# Fitting a nanobody to a charged strand edge on a DUF6314 protein

A surface that mixes exposed backbone, arginines, acidic groups and aromatic rings poses an awkward chemical problem: a binder has to cover the nonpolar parts while leaving polar groups with partners. The target here, a DUF6314 family protein from Rhodobacterales, presents such a surface, and the binder is a 119-residue nanobody. All structures and binding effects below come from computation, not from experiment.

Target sequence: MSAFQGRWLFRRQVCDSNGVVTARAEGTLSFTPDRDGLEAMEISDLRLPGQAPIRGERRTLWRQDGAGIAVFFGDGRPFHRFDPSAEQPGARHDCAPDLYRVIYDFSAWPIWSSCWRVTGPRKDYVMRSRHARDSAALASDGESGQDKKNRQETWEWPEQ

Starting nanobody: QVQLQESGGGLVQAGGSLRLSCAASGSTVEPTKMGWYRQAPGKLRELVAAIFKDDLKLYADSVKGRFTISRDNAKNTVYLQMNSLKAEDTAVYYCNAEIVRNDRLYDYWGQGTQVTVSS

Predicted complex (target, then binder):
């Protein structure tokens, strides 16, 4: 868990069920010590076509839970749990009326990614985020977006 | 029936602060989103800030760093702390709640509360 500590730069794409990019975001994700775990503060600039930028913020609390990591919202409600050492780390979270599912990829550490699939009455989208440590992110982005998309689209979603 | 009750508006000098409150009543289902929109004369209603059930907070670029949205889940109440107010913040502020029931989205709006920032 301590390997996450510090400041990360990220880029994010949101795609609808047809694979069309409907939003892009970039920002920072900062992990700082909090009790016996970490506090994660995400700050994003969200860009929607034809609209002014929107600032997004979300705080989560990360706690060691055996071999896994338990993640909570900033107000202490449970969010999800994943095992970072699993072959394909992932989780499911019911946020009625929506279902959130995530797959993490730590295989290229310290570059790591998340892919969230969100489904519900008014939602059907995939949100992909790629993270790099602050000192390296913009200078080291050498892979094409198509290559990253192809690799991520082969993920299997968790059943639970 | 769902009702939204706003409070906290008024007249304030530039650089000052106000805190808006909005209490939702009449629903047993937690809103998926609560937030604040504003409308100045001759302009379209625009998002100011929103807070989602998953604790995501969104802010219009014009208010980031000055306004803070928060909520009390036990009271179904959302708050907007407005600091460093500018004349351009003058508007009627409307509380909004989105509730999903039976796979349908219902939007509820307050009556609005006037915020006036004098130079």
């Amino acid at each position: 868990m301590s390997a996450f500590q510090g400041r990360w730069l990220f880029r994010r794409q949101v795609c609808d069920s047809n694979g069309v990019v409907t939003a892009r975001a970039e920002g920072t994700l900062s992990f700082t010590p909090d009790r016996d775990g970490l506090e994660a503060m995400e700050i994003s600039d969200l860009r929607l076509p034809g609209q002014a930028p929107i600032r997004g913020e979300r705080r989560t609390l990360w706690r060691q839970d055996g071999a896994g990591i338990a993640v909570f919202f900033g107000d202490g409600r449970p969010f999800h749990r994943f095992d970072p050492s699993a072959e394909q780390p992932g989780a499911r979270h019911d946020c009625a009326p929506d279902l959130y599912r995530v797959i993490y990829d730590f295989s290229a550490w310290p570059i790591w990614s998340s892919c969230w699939r969100v489904t519900g009455p008014r939602k059907d989208y995939v949100m992909r985020s790629r993270h790099a440590r602050d000192s390296a992110a913009l200078a080291s982005d050498g892979e094409s977006g198509q290559d990253k998309k192809n690799r991520q689209e082969t993920w299997e979603w968790p059943e639970q | 029936q769902v009702q939204l009750q706003e409070s906290g508006g008024g007249l304030v000098q530039a650089g000052g602060s106000l805190r808006l409150s909005c209490a939702a009543s009449g629903s047993t289902v937690e809103p998926t989103k609560m937030g604040w929109y504003r409308q100045a004369p001759g302009k379209l209603r625009e998002l100011v800030a929103a807070i989602f059930k998953d604790d995501l907070k969104l802010y219009a670029d014009s208010v980031k760093g000055r306004f803070t949205i928060s909520r009390d889940n036990a009271k179904n109440t959302v708050y907007l702390q407005m600091n460093s107010l500018k004349a351009e913040d003058t508007a009627v502020y409307y509380c909004n709640a989105e509730i999903v029931r039976n796979d349908r989205l219902y939007d509820y709006w307050g009556q609005g509360t006037q915020v006036t920032v004098s130079s």

Numbering runs sequentially along each chain rather than following an antibody scheme. At the start, the nanobody's CDR2 dominates the interface. Its Lys57 and Tyr59 pair backbone to backbone with target Glu57 and Arg55, while residues 53 to 55 sit by target Phe73 and Cys95. CDR3 reaches target Pro97, Pro121 and Arg122.

Every replacement is made in the nanobody, and each candidate is built on and compared with the incumbent, the best design so far.

## 1. Lys53 to Met and Asp55 to Arg

This pair of CDR2 replacements is computed to be strongly unfavorable. In the incumbent, Lys53 hydrogen-bonds to target Arg77 and the backbone of Ala96 and lies against Cys95, while Asp55 rests on target Phe73 near Asp75. Methionine lacks lysine's hydrogen-bonding tip, and arginine adds bulk and positive charge near target Arg77. Either could matter, but the model finds no reliable placement for this candidate, so new contacts cannot be read.

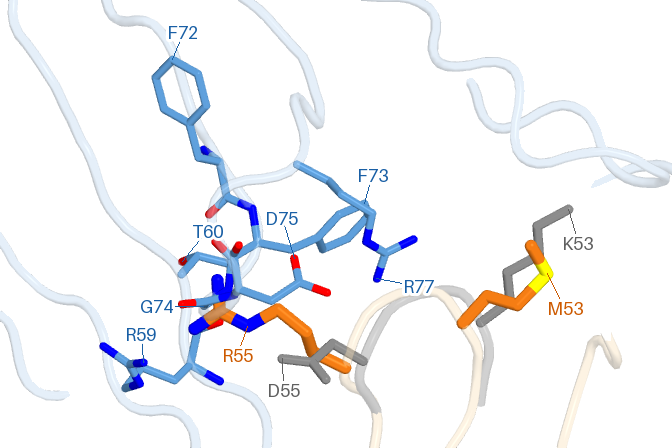
Lys53 to Met and Asp55 to Arg are laid onto the earlier pose near target Phe73, Asp75 and Arg77, with old side chains gray, new ones orange and target residues blue. Only one of the repeated predictions is pictured each time, with dashes for its possible hydrogen bonds; some don't hold up in repeat predictions, and the text doesn't count them.

## 2. Asp55 to Asn and Tyr59 to Phe

The candidate comes out behind in the prediction. Asn55 turns a like-charge approach to target Asp75 into a hydrogen bond, but no longer leans on Phe73. Phe59, also in CDR2, keeps the backbone pairing with target Arg55 yet stops packing against it. Hydrogen bonds from nanobody Asp54 to target Arg58 and from nanobody Asn73 to target Asp75 also disappear, so the losses seem to outweigh the gain.

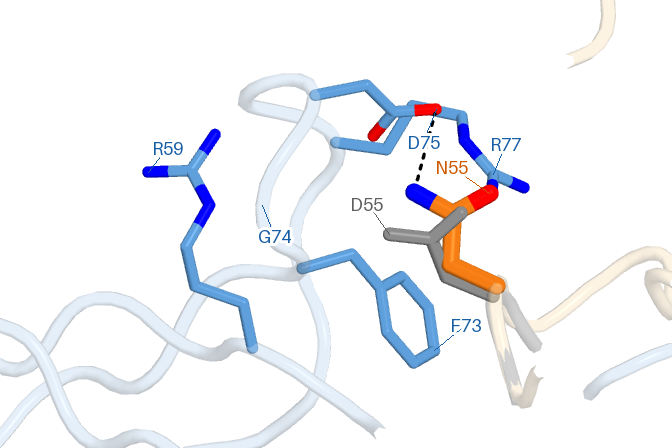
Asp55 to Asn is shown with target Phe73, Asp75 and Arg77.

## 3. Leu56 to Phe and Leu105 to Ser

By the model, this candidate is much less likely to bind. In CDR2, Leu56 lies against target Arg58, and the larger ring reaches Leu46, Gly56 and Glu57 as well. In CDR3, Ser105 still meets target Arg122, though with less nonpolar surface than leucine offers. The contacts do not account for so large a drop, and neither replacement can be singled out.

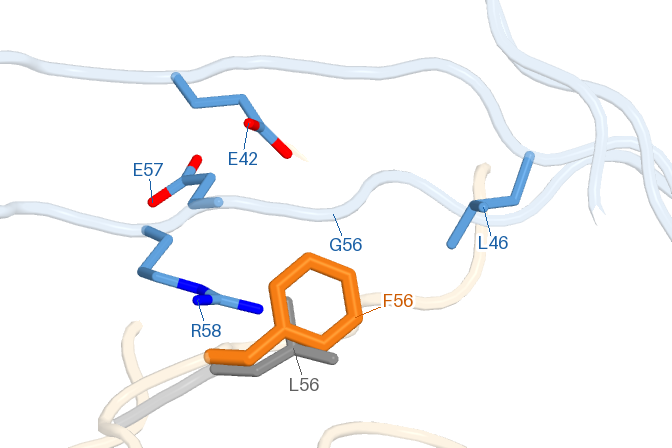
Leu56 to Phe is shown with target Leu46, Gly56, Glu57 and Arg58.

## 4. Asp54 to Gly and Leu58 to Tyr

Together these CDR2 replacements are predicted to diminish binding sharply. Asp54 has a salt bridge and a backbone hydrogen bond to target Arg58 and touches Phe73, while Leu58 rests on target Ile54. The candidate docks differently, with Gly54 bonding to target Asp65 and Tyr58 against target Gly76, Arg77 and Pro78. Removing one side chain while enlarging another plausibly undermines the original fit.

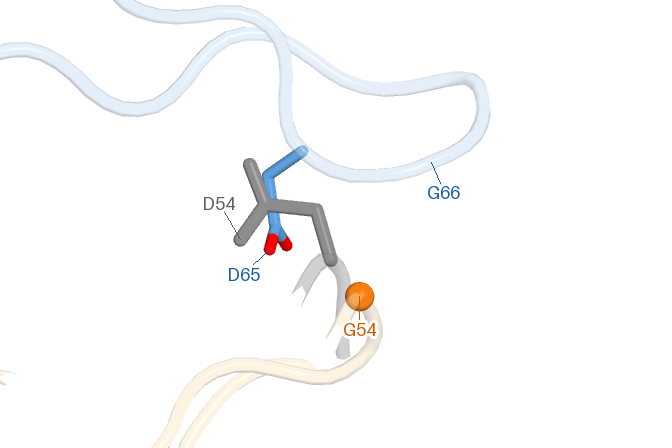
Asp54 to Gly is shown near target Asp65 and Gly66, with the old binder laid onto the new pose.

## 5. Asp54 to Phe

This single replacement is inferior by the score. The ring covers target Phe73, Arg77 and Cys95, and nanobody Glu30 gains a salt bridge to Arg77. However, both polar links from position 54 to target Arg58 go, and neighboring Lys53 loses its hold on target Arg77, Cys95 and Ala96. In this setting, the added packing appears to cost too much of the loop's polar anchoring.

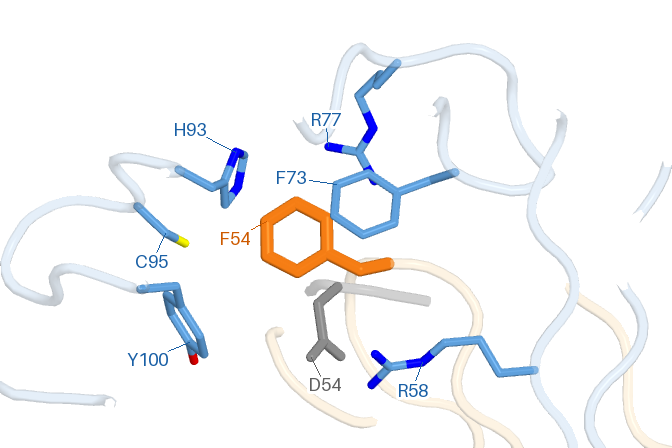
Asp54 to Phe is shown with target Arg58, Phe73, Arg77 and Cys95.

## 6. Leu58 to Ile

The prediction is essentially level, and the incumbent stays. Both isomers rest on target Ile54, which suggests that this hydrophobic contact tolerates different branching at the same size.

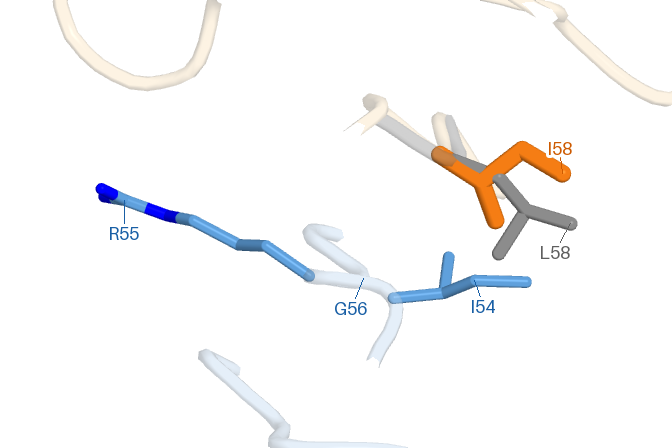
Leu58 to Ile is shown with target Ile54, Arg55 and Gly56.

## 7. Leu58 to Trp

Tryptophan falls far behind in the prediction. Leucine's contact with target Ile54 gives way to a complex the model cannot place with confidence. Position 58 lies between the two nanobody residues that pair with the target strand, so a bulky indole may obstruct that pairing. This would fit both the tolerated isoleucine and the poor result for the tyrosine-containing candidate.

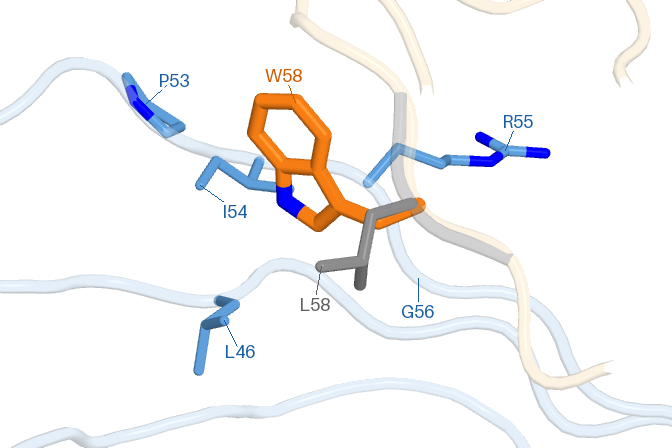
Leu58 to Trp is laid onto the earlier pose near target Pro53, Ile54 and Arg55.

## 8. Phe52 to Thr

This CDR2 replacement is predicted to boost binding greatly, and the candidate becomes the incumbent. Neither side chain makes a lasting contact with the target, so direct contacts cannot explain the gain. A smaller, beta-branched residue may help the adjoining loop settle into a suitable shape.

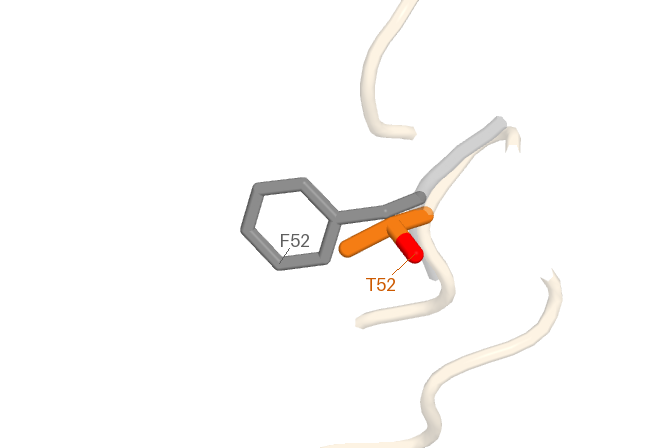
Phe52 to Thr is shown with no target residue close enough to draw.

## 9. Asp103 to Asn

The replacement is computed to be about neutral and is not kept. Either CDR3 side chain lies against target Pro121, a contact with no evident need for charge.

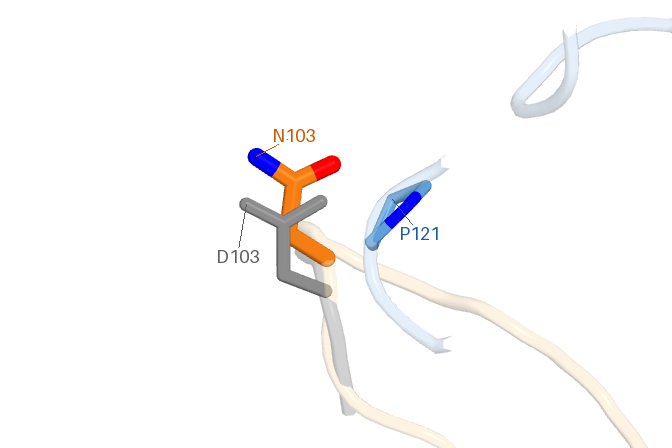
Asp103 to Asn is shown with target Pro121.

## 10. Asp54 to Phe and Arg104 to Lys

The pair is superior by the score, and both replacements carry forward. In the incumbent, Asp54 touches target Phe73 and hydrogen-bonds to Tyr100. With a shift in pose, Phe54 covers target Phe73, His93, Cys95 and Tyr100 and keeps the backbone bond to Arg58, although nanobody Lys53 loses its bond to target Ala96. In CDR3, Lys104 only grazes target Arg122, where Arg104 has no consistent contact.

Candidate 5 has the same phenylalanine but loses the Arg58 bond. Thr52 may be what accommodates the ring now, though Lys104 could also contribute.

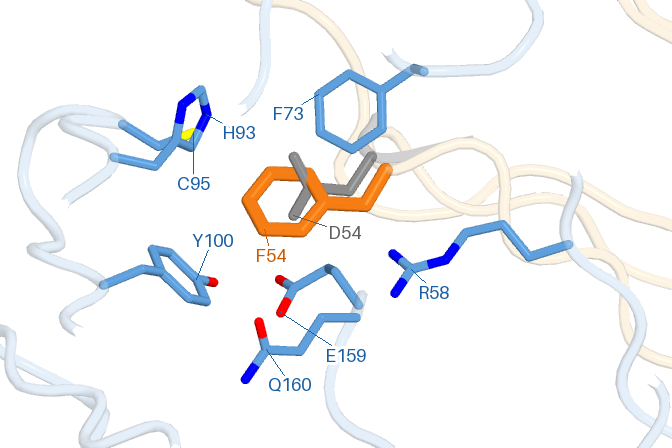
Asp54 to Phe is shown with target Arg58, Phe73, His93, Cys95 and Tyr100.

## 11. Glu30 to Ile and Phe54 to Val

This candidate is more likely to bind, by the model, and takes over as incumbent. In CDR1, Ile30 lies against target Arg77, which Glu30 only brushes. Val54 gives up target His93 but keeps Phe73, Cys95, Tyr100 and the backbone bond to Arg58.

The pose shifts, and nanobody Asp103 leaves target Pro121. Meanwhile Lys53 regains target Ala96, and framework Asp61 packs and pairs its backbone with target Pro53. A compact hydrophobe at 54 may allow this longer pairing, but the credit belongs to both replacements together.

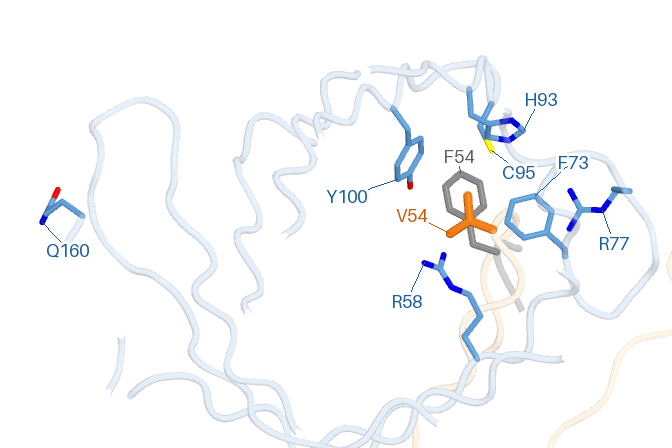
Phe54 to Val is shown with target Arg58, Phe73, Cys95 and Tyr100.

## 12. Val54 to Phe and Leu105 to Trp

The two replacements are computed to be unfavorable. Phe54 touches more of the target than valine, including Phe79, His93 and the chain's end, but loses the backbone bond to Arg58. Trp105 spreads over target Arg122 and Lys123 without leucine's backbone bond to Arg122. As the pose moves, the links to target Ala96 and Pro53 also go. The extra bulk seems to come at the expense of hydrogen bonds.

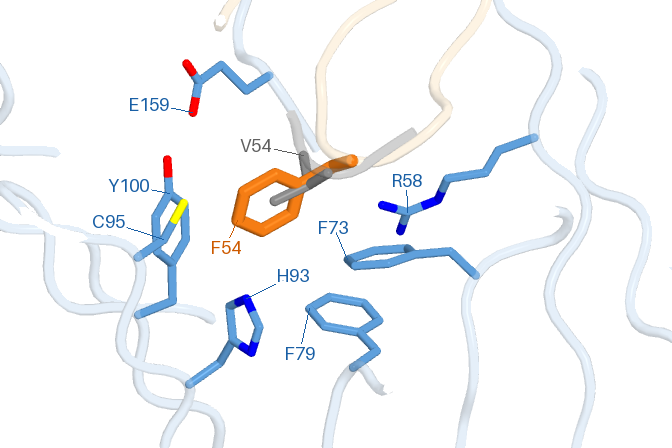
Val54 to Phe is shown with target Phe73, Phe79, His93, Cys95 and Tyr100.

## 13. Thr52 to Phe and Asp107 to Ser

The prediction puts this candidate behind the incumbent. Position 52 again has no persistent target contact. In CDR3, neutral Ser107 cannot replace the salt bridge from Asp107 to target Arg122, and the one from nanobody Glu98 disappears too. Nanobody Ile30 and Leu56 also lose touch with target Arg77 and Gly56, respectively. The result agrees with the earlier preference for Thr52, but the missing salt bridges could equally explain it.

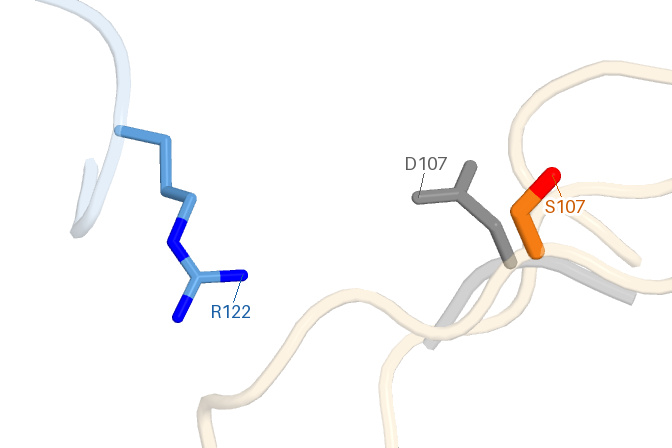
Asp107 to Ser is shown with target Arg122.

## 14. Leu56 to Phe and Asp107 to Gly

This combination is predicted to diminish binding. Phe56 adds target Leu46 and Glu57 to leucine's contacts with Gly56 and Arg58, while Gly107 gives up the salt bridge to target Arg122. The pose shifts and nanobody Lys57 gains packing on target Glu57, but Ile30 leaves target Arg77 and Asp61 leaves target Pro53. As in candidate 3, the ring's wider reach brings no net gain alongside a second replacement.

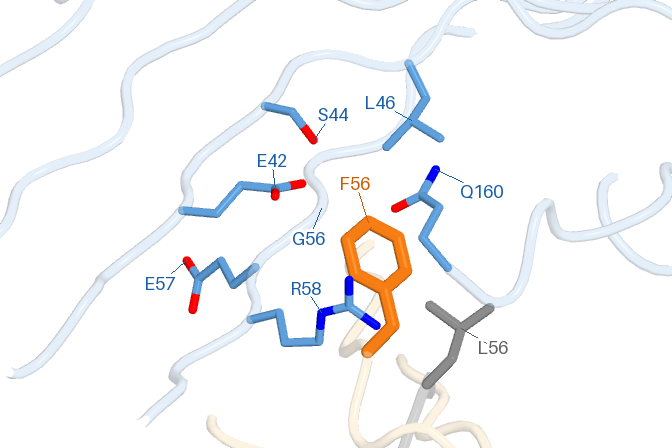
Leu56 to Phe is shown with target Leu46, Gly56, Glu57 and Arg58.

## 15. Leu56 to Ile and Tyr59 to Phe

Although both replacements are conservative, the candidate is inferior by the score. Ile56 keeps target Arg58 but loses Gly56. Phe59 retains its backbone pairing and its contact with target Glu57, yet stops packing on Arg55, as in candidate 2. The contacts with target Pro53 and between nanobody Ile30 and target Arg77 also vanish. Tyrosine's hydroxyl may help seat the ring, though no candidate tests that alone.

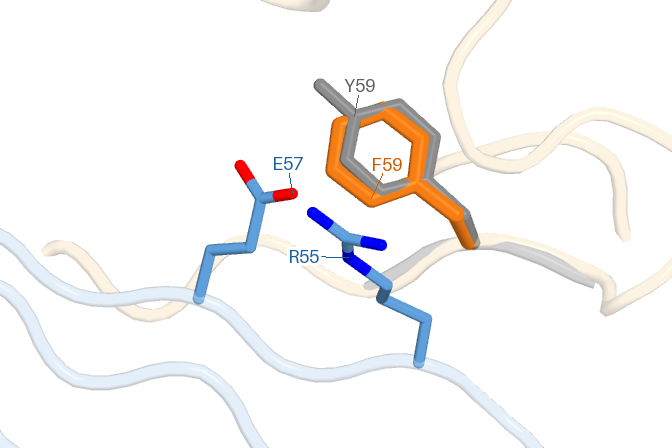
Tyr59 to Phe is shown with target Arg55 and Glu57.

## What this target wants from a binder

The best design overall is candidate 11, which carries Ile30, Thr52, Val54 and Lys104. It comes out far ahead of the start in the prediction, with a confidently modelled interface.

Final nanobody: QVQLQESGGGLVQAGGSLRLSCAASGSTVIPTKMGWYRQAPGKLRELVAAITKVDLKLYADSVKGRFTISRDNAKNTVYLQMNSLKAEDTAVYYCNAEIVRNDKLYDYWGQGTQVTVSS

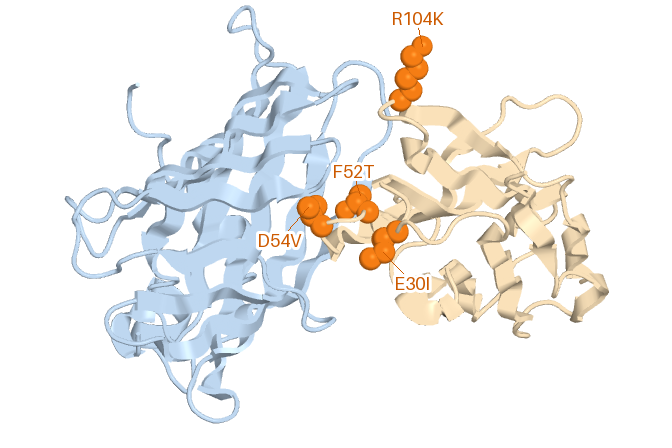
The whole final complex is shown with the target pale blue, the nanobody pale orange and side chains that differ from the start as orange spheres.

The predictions favor an interface built on backbone pairing, with nanobody Lys57, Tyr59 and Asp61 running along target Glu57, Arg55 and Pro53. Along this strand they prefer leucine at 56, leucine or isoleucine at 58 and tyrosine at 59. In the adjoining loop they favor threonine at 52, the clearest single gain despite its lack of direct contact. Next come Lys53, bonding to target Ala96, and a compact hydrophobe at 54 against target Phe73, Cys95 and Tyr100.

Around that core, the favored design sets Ile30 against target Arg77 and pairs framework Lys64 and Arg71 with target Asp45 and Asp75. It meets target Arg122 with Leu105 and two acidic residues, Glu98 and Asp107. Many of these preferences rest on paired replacements or modelled contacts alone.

The predictions argue against a large ring at 58 and, less directly, against rings at 56 or losing the charge at 107. A ring at 54 depends on context. Added packing tends not to pay here when it displaces the backbone hydrogen bonds.